Biochemist: How does a minibinder grip a surface made mostly of loops, where prolines and other greasy side chains lie among scattered charges?

Structural biologist: That is the problem at this site on mannose-6-phosphate isomerase, a cupin from Flavobacteriales. The structures, and the binding outcomes drawn from them, are computed rather than measured.

Biochemist: The target sequence is MKKQFWLFGSKVSVLQGSEDTEGRFDLVEGIFPVGSRSPFHVHTKYSETLYVLDGEALIITPGGKSIVKAGDHLFIPQNTPHAVHNNSENQELKALAVASPSGFGTLIRAVGLDVIEGQVQPSGEHDFQLVQKILHDLGDEILPPPQV

The starting binder, our first baseline, is MRRRRRRRGLKKALAFAREERLRAWFAQGPSVYFMGENPDTGAWEIWAFNLETEELRLVAEGPPRSDLEDLSEEAFAEDVAWLERLVR

The predicted pose of the binder on its target:
């Protein structure tokens, strides 16, 4: 069974991390519950490709909004602020993310909350001091939501 | 019962967010997280509001940011719509 973590409202698994790929990329699976969305953020040291397996994603960037349906993908270049919203009112969003080079997997493993079997939502909170430290080390930044 | 309790908590959270000019950021578990500026220091802050206990906590802060904008009516309405759907 793959190890899962809660990360900012979604369940994520590092399927392949830096140790598997020699730092070349992380392969991450994400499950976004109905109504969930990631914080707005930017990766300054790696790019991200999102491939939607089930459901539908809304990707928010300064350049606008993109809908990504099951079977489609979207490349998010390094230094591109973005957020991922589950765009469905009744279906989980399931997606793969490829972060290249490695970095995102380190964040997940450092600050993610262990998923307890049968748990629908976590009862605990992230250690935000640790989150800030890890984001800084990775060149990631959390950003204010855009006012669009 | 839990749904009704969370709707009451949400009304308090939104009142806080409007008064303090905060954007809804994300949600996890029973908590909604808000981000905005401390008006006294200019620092950015993240607040967590637990919809079930109605506890409010400052969970993160950092240096002043030039990209923090004042809360617009449109942005607040968007946040309200999202959060109302979330607790529905």
């Amino acid at each position: 069974m793959k190890k899962q973590f809660w990360l900012f409202g979604s369940k994520v698994s590092v399927l392949q991390g830096s140790e598997d790929t020699e730092g070349r990329f992380d392969l991450v699976e994400g499950i976004f519950p109905v109504g969930s969305r990631s914080p707005f953020h930017v990766h300054t040291k790696y790019s991200e490709t999102l491939y939607v397996l089930d459901g539908e994603a809304l990707i928010i960037t300064p350049g606008g909004k993109s809908i990504v349906k099951a079977g489609d993908h979207l490349f998010i270049p390094q230094n591109t602020p973005h957020a991922v919203h589950n765009n469905s009112e009744n279906q989980e969003l399931k997606a793969l993310a490829v972060a290249s080079p490695s970095g995102f997997g380190t964040l997940i493993r450092a600050v993610g909350l262990d998923v307890i079997e049968g748990q629908v939502q976590p009862s605990g909170e992230h250690d935000f001091q640790l989150v800030q430290k890890i984001l800084h080390d990775l060149g990631d930044e959390i950003l204010p939501p855009p006012q669009v | 019962m839990r749904r009704r309790r969370r709707r009451r908590g949400l009304k308090k959270a939104l009142a806080f967010a409007r008064e303090e000019r905060l954007r809804a950021w994300f949600a996890q578990g029973p908590s909604v997280y808000f981000m905005g500026e401390n008006p006294d220091t200019g620092a950015w802050e993240i607040w967590a509001f637990n919809l079930e206990t109605e506890e409010l906590r400052l969970v993160a802060e950092g240096p002043p940011r030039s990209d923090l904008e004042d809360l617009s009516e449109e942005a607040f309405a968007e946040d309200v719509a999202w959060l109302e759907r979330l607790v529905r």

In the first trial, what do A to M at position 27 and D to E at position 79 do to predicted affinity?

Structural biologist: They lower it. Binder A27 grazes target F8 and G9, while methionine grazes only G9, and E79 loses a faint contact with target R37. These marginal changes don't explain the decline.

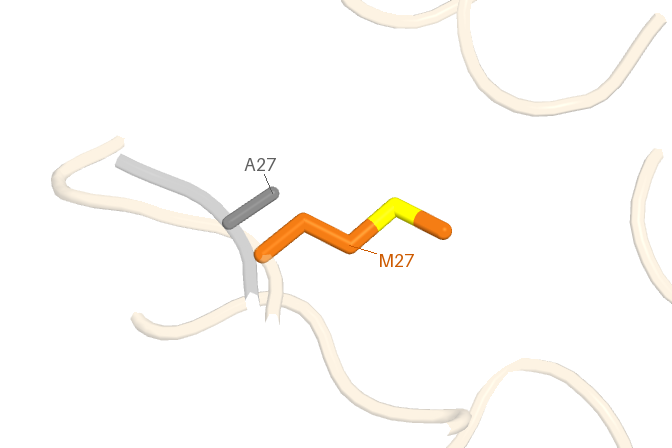
A to M at position 27, with no target residue near enough to draw; close-ups show old side chains gray, new ones orange and target residues blue. Throughout, dashed lines are the polar contacts of just the one model drawn; a bond that most other predictions lack is treated as absent in the text.

Biochemist: Should I expect a boost from A to G at position 24, Y to F at 33 and E to T at 69?

Structural biologist: No, a decline is predicted. Binder G24 gains a backbone hydrogen bond to target R37, and F33 keeps target F128 while adding E125. But T69 loosens from target Q147, and packing against target P39, I142 and L143 thins, perhaps outweighing the gains.

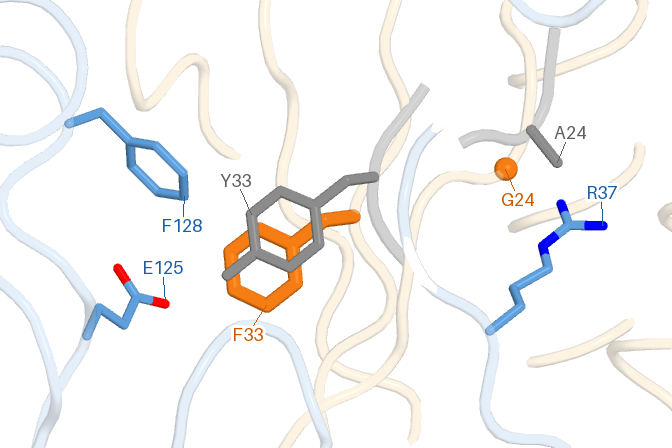
Y to F at position 33 and A to G at 24, with target R37, E125 and F128.

Biochemist: Do M to P at position 35 and E to R at 69 bring stronger binding than the baseline's?

Structural biologist: No, predicted binding weakens sharply, and no reliable complex emerges. In the baseline, binder M35 lies against target L143 and P144, and E69 against Q147. Proline lacks a backbone NH and may disrupt the second strand.

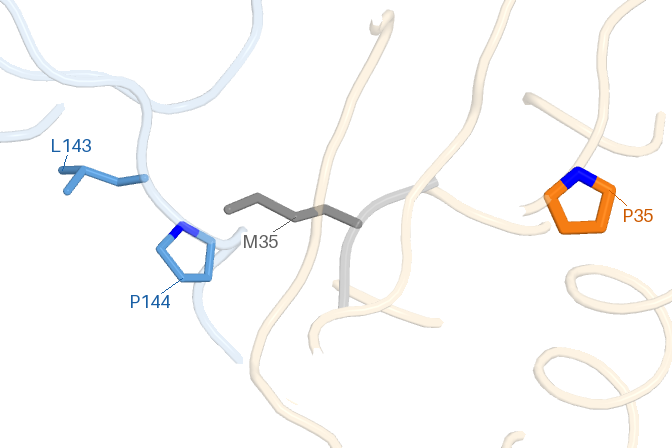
M to P at position 35, laid onto the baseline pose beside target L143 and P144.

Biochemist: How would you describe the impact of S to R at position 31 and A to P at 60?

Structural biologist: Negative, by prediction. Binder R31 turns a faint contact with target E125 into a salt bridge, but P60 loses alanine's light touch on target F128 and Q132. Proline may strain the fourth strand.

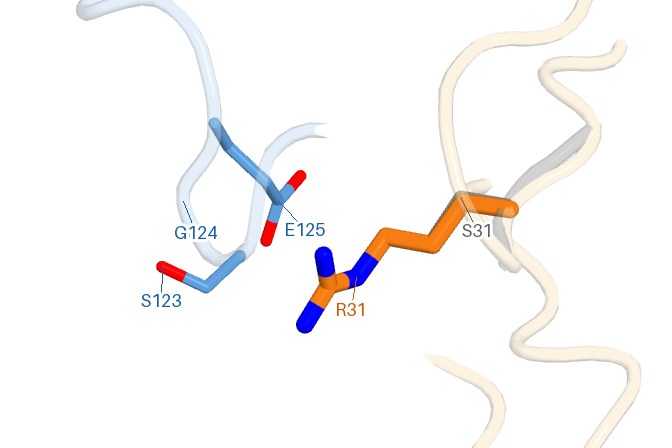
S to R at position 31, with target S123, G124 and E125.

Biochemist: Do R to V at position 23 and L to T at 71 strengthen or weaken the modelled complex?

Structural biologist: They weaken it. Binder V23 still rests on target P145 and removes a positive charge near R37, but cannot make arginine's hydrogen bond to the P146 backbone, a plausible cost. Binder T71, like leucine, only brushes target Q147.

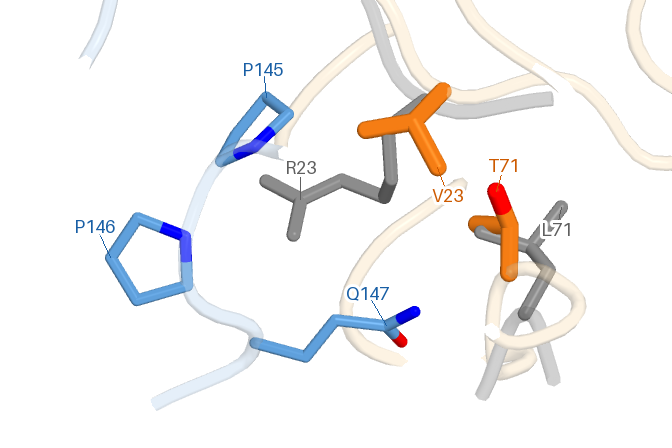
R to V at position 23 and L to T at 71, with target P145, P146 and Q147.

Biochemist: What do R to S at position 65 and W to H at 82 do to predicted affinity?

Structural biologist: They lower it, and the binder shifts. Its S65 keeps contact with target P144. Its H82 hydrogen-bonds to target R37 but loses tryptophan's bond to the G35 backbone, which may help position the second helix.

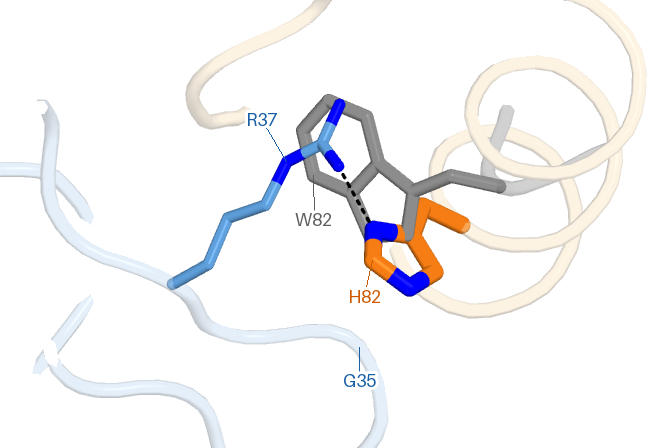
W to H at position 82, with target G35 and R37.

Biochemist: Should I expect a boost from G to Y at position 29 and M to P at 35?

Structural biologist: No, expect a steep decline, with no dependable pose. Tyrosine may crowd the loop where binder G29 skims target Q121 and P122. Proline at 35 is again suspect, though not tested alone.

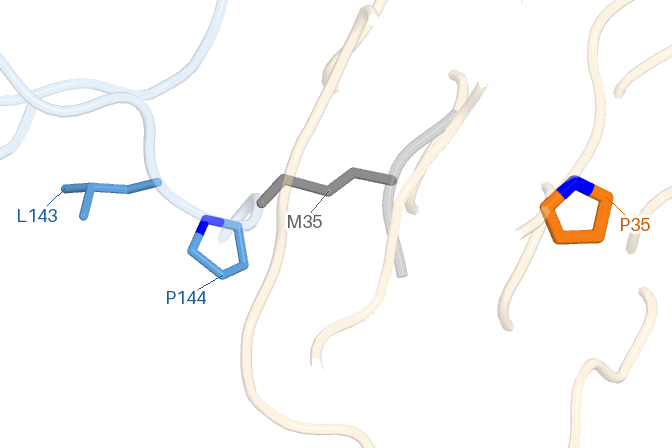
M to P at position 35, overlaid on the baseline pose near target L143 and P144.

Biochemist: Do A to S at position 24 and L to A at 86 bring stronger binding?

Structural biologist: No, predicted binding is far weaker. Binder A86 still meets target G35, and S24 loses only a faint contact with R37. Nearby, binder R23 loses its bond to target P146 and W25 leaves P145, suggesting a loosened first strand.

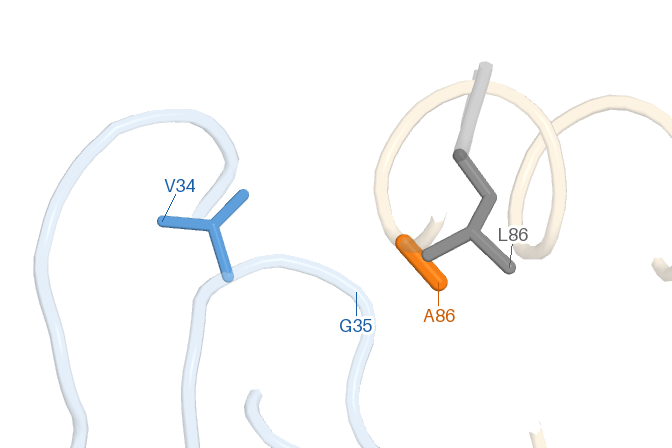
L to A at position 86, with target V34 and G35.

Biochemist: What is the impact of L to G at position 71, A to R at 75 and L to G at 86?

Structural biologist: Strongly negative in the prediction, with the binder docking differently. Its residues 71 and 75 leave target Q147, G86 leaves G35, and R75 lands near target K133, another positive charge. The glycines remove nonpolar surface and may add unhelpful flexibility.

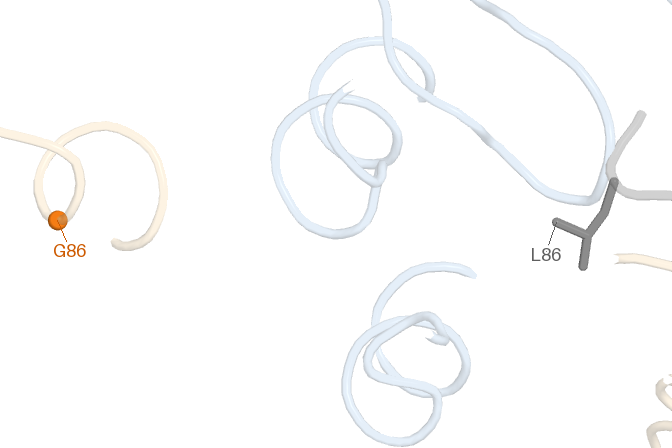
L to G at position 86, with the old binder laid onto the new pose and no target residue near enough to draw.

Biochemist: Do F to D at position 26, R to K at 65 and L to Y at 71 strengthen or weaken the modelled complex?

Structural biologist: They weaken it greatly, leaving the pose uncertain. Baseline residues R65 and L71 touch target P144 and Q147, respectively, while F26 nestles against F8 and P39. That nonpolar patch probably suits aspartate poorly.

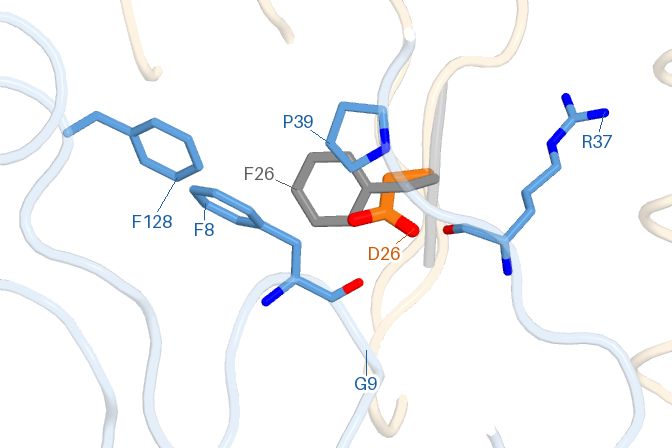
F to D at position 26, laid onto the baseline pose near target F8, G9, R37, P39 and F128.

Biochemist: What do W to Y at position 25, A to V at 48 and R to K at 57 do to predicted affinity?

Structural biologist: They raise it, and this becomes the baseline. Binder Y25 keeps tryptophan's contacts with target P39, I142 and P145, and adds hydrogen bonds to the F40 and L143 backbones. Binder V48 newly reaches target E125, while K57 preserves the salt bridge to it. Any of the three replacements could contribute.

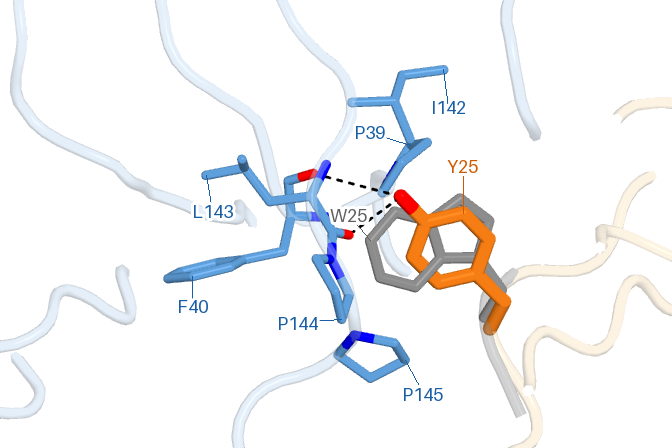
W to Y at position 25, with target P39, F40 and I142 through P145.

Biochemist: Should I expect a boost from R to Y at position 65 and W to E at 82?

Structural biologist: No, expect a large decline. Binder Y65 stays on target P144 but loses the salt bridge arginine makes with E141 in this baseline. Binder E82 pairs with target R37 and hydrogen-bonds to H85, yet gives up the G35 backbone bond, as histidine does. The new pairings apparently cannot compensate.

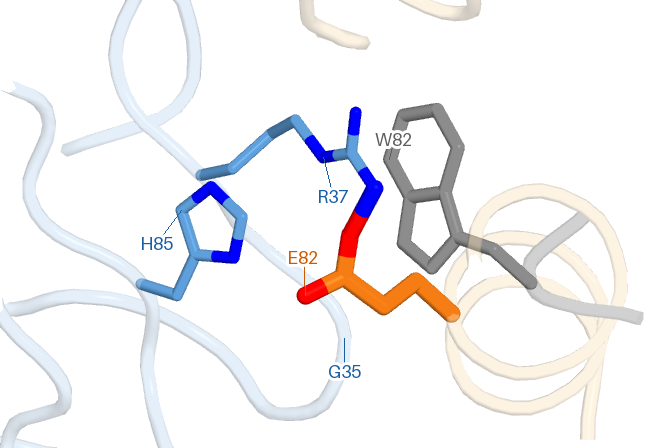
W to E at position 82, with target G35, R37 and H85.

Biochemist: Do E to R at position 20 and Y to L at 25 bring stronger binding?

Structural biologist: Yes, stronger binding is predicted, and both carry into the baseline. Binder position 20 makes no lasting contact either way. Binder L25 keeps target I142 and P145 but sheds tyrosine's other contacts, including the hydrogen bonds, while S72 regains a bond to target Q147. Leucine suits nonpolar neighbours, but the contacts don't explain the gain.

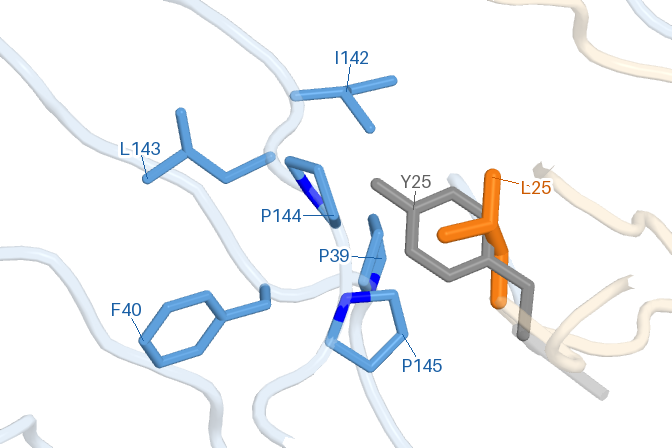
Y to L at position 25, with target P39, F40 and I142 through P145.

Biochemist: How would you describe the impact of R to A at position 23 and F to K at 26?

Structural biologist: Severely negative, by prediction, with no trustworthy pose. Alanine cannot make binder R23's bond to target P146, and lysine replaces a ring seated against target F8, P39 and F128. The first strand probably loses two anchors.

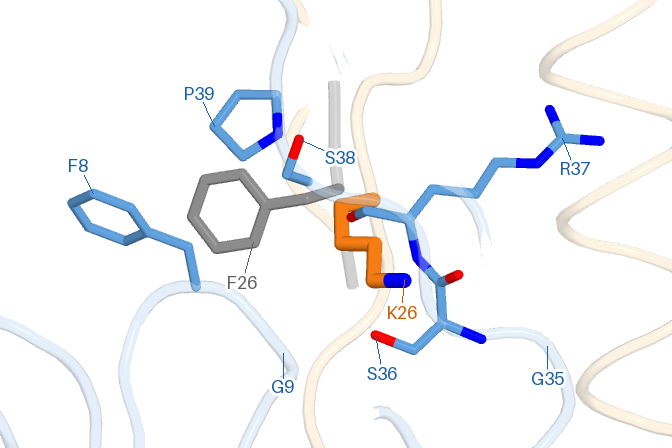
F to K at position 26, laid onto the baseline pose near target F8, G9 and G35 through P39.

Biochemist: Do R to E at position 23 and Y to L at 33 strengthen or weaken the modelled complex?

Structural biologist: They weaken it greatly, and the binder settles differently. Its E23 loses target P145 and P146, while L33 trades target F128 for L27. Both arginine's reach and tyrosine's ring may help hold the baseline pose.

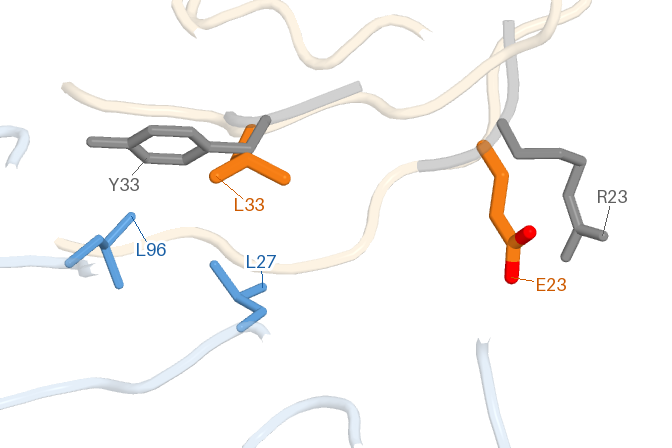
Y to L at position 33 and R to E at 23, with the old binder laid onto the new pose near target L27 and L96.

Biochemist: What do A to E at position 24, I to E at 46 and L to I at 86 do to predicted affinity?

Structural biologist: They lower it. The binder's weak contacts at 24 and 46 become a salt bridge to target R37 and a hydrogen bond to Q132, respectively, and I86 keeps target G35. However, binder L25 leaves target P145, and placing E46's charge against target F128 may be costly.

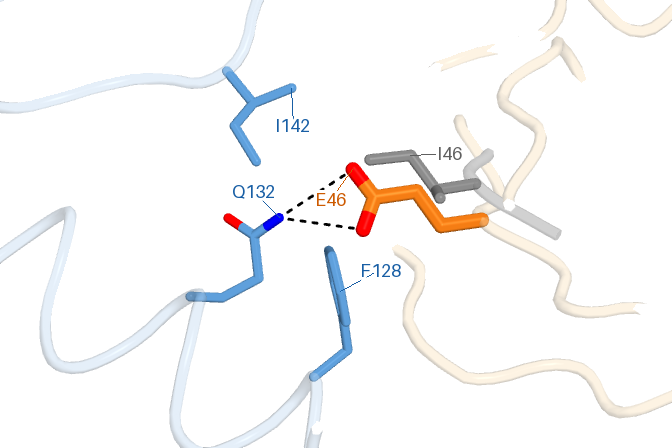
I to E at position 46, with target F128, Q132 and I142.

Biochemist: Should I expect a boost from F to D at position 26 and E to L at 74?

Structural biologist: No, expect a steep decline and a different pose. Binder D26 leaves target F8, P39 and F128 for F40, I60 and H85, while L74 loses target V148. Charge again seems ill suited to position 26.

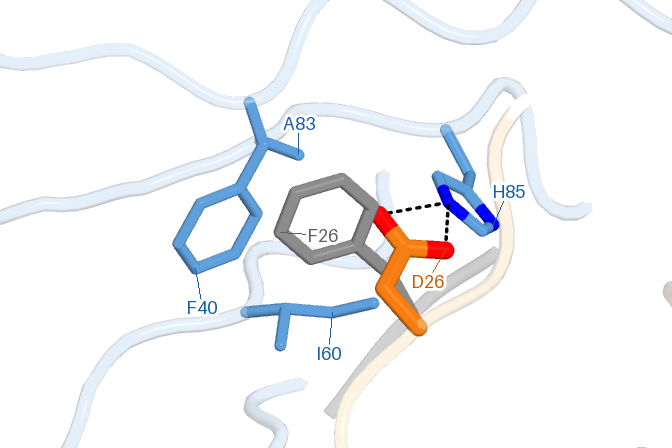
F to D at position 26, with the old binder laid onto the new pose near target F40, I60, A83 and H85.

Biochemist: Which design comes out best?

Structural biologist: The one carrying R20, L25, V48 and K57, with a confidently modelled interface and far better predicted binding than the start. Its sequence is MRRRRRRRGLKKALAFARERRLRALFAQGPSVYFMGENPDTGAWEIWVFNLETEELKLVAEGPPRSDLEDLSEEAFAEDVAWLERLVR

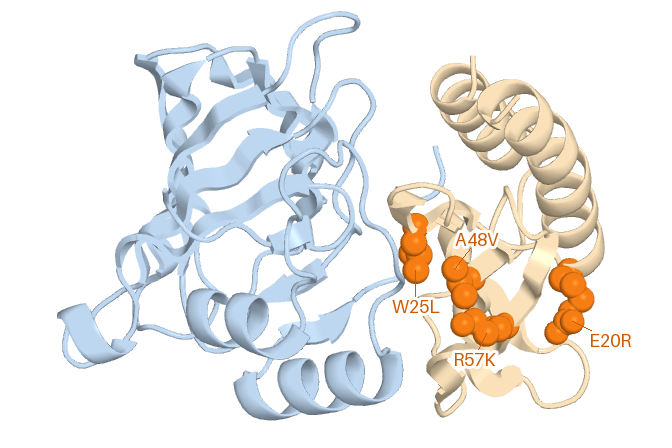
The final complex, with the target pale blue, the binder pale orange and side chains that differ from the start as orange spheres.

Biochemist: So what does this target want from a binder?

Structural biologist: Replacements always come in groups here, so individual roles are inferred. The predictions favor a first strand with nonpolar L25 against target I142 and P145, and aromatic F26 against F8, P39 and F128. Flanking them, binder R23 bonds to the target's P146 backbone, and Q28 to the F8 and G9 backbones.

They also favor binder Y33 and V59 on target F128, M35 on P144, and W82 and a bulky nonpolar residue at 86 beside G35. Positive side chains at binder 57 and 65 pair with target E125 and E141, and the binder's long loop follows target P144 to Q147.

They disfavor charge at binder 26, strand prolines, and giving up R23 or W82. An added salt bridge is no guarantee of better predicted binding when existing packing or backbone bonds are lost.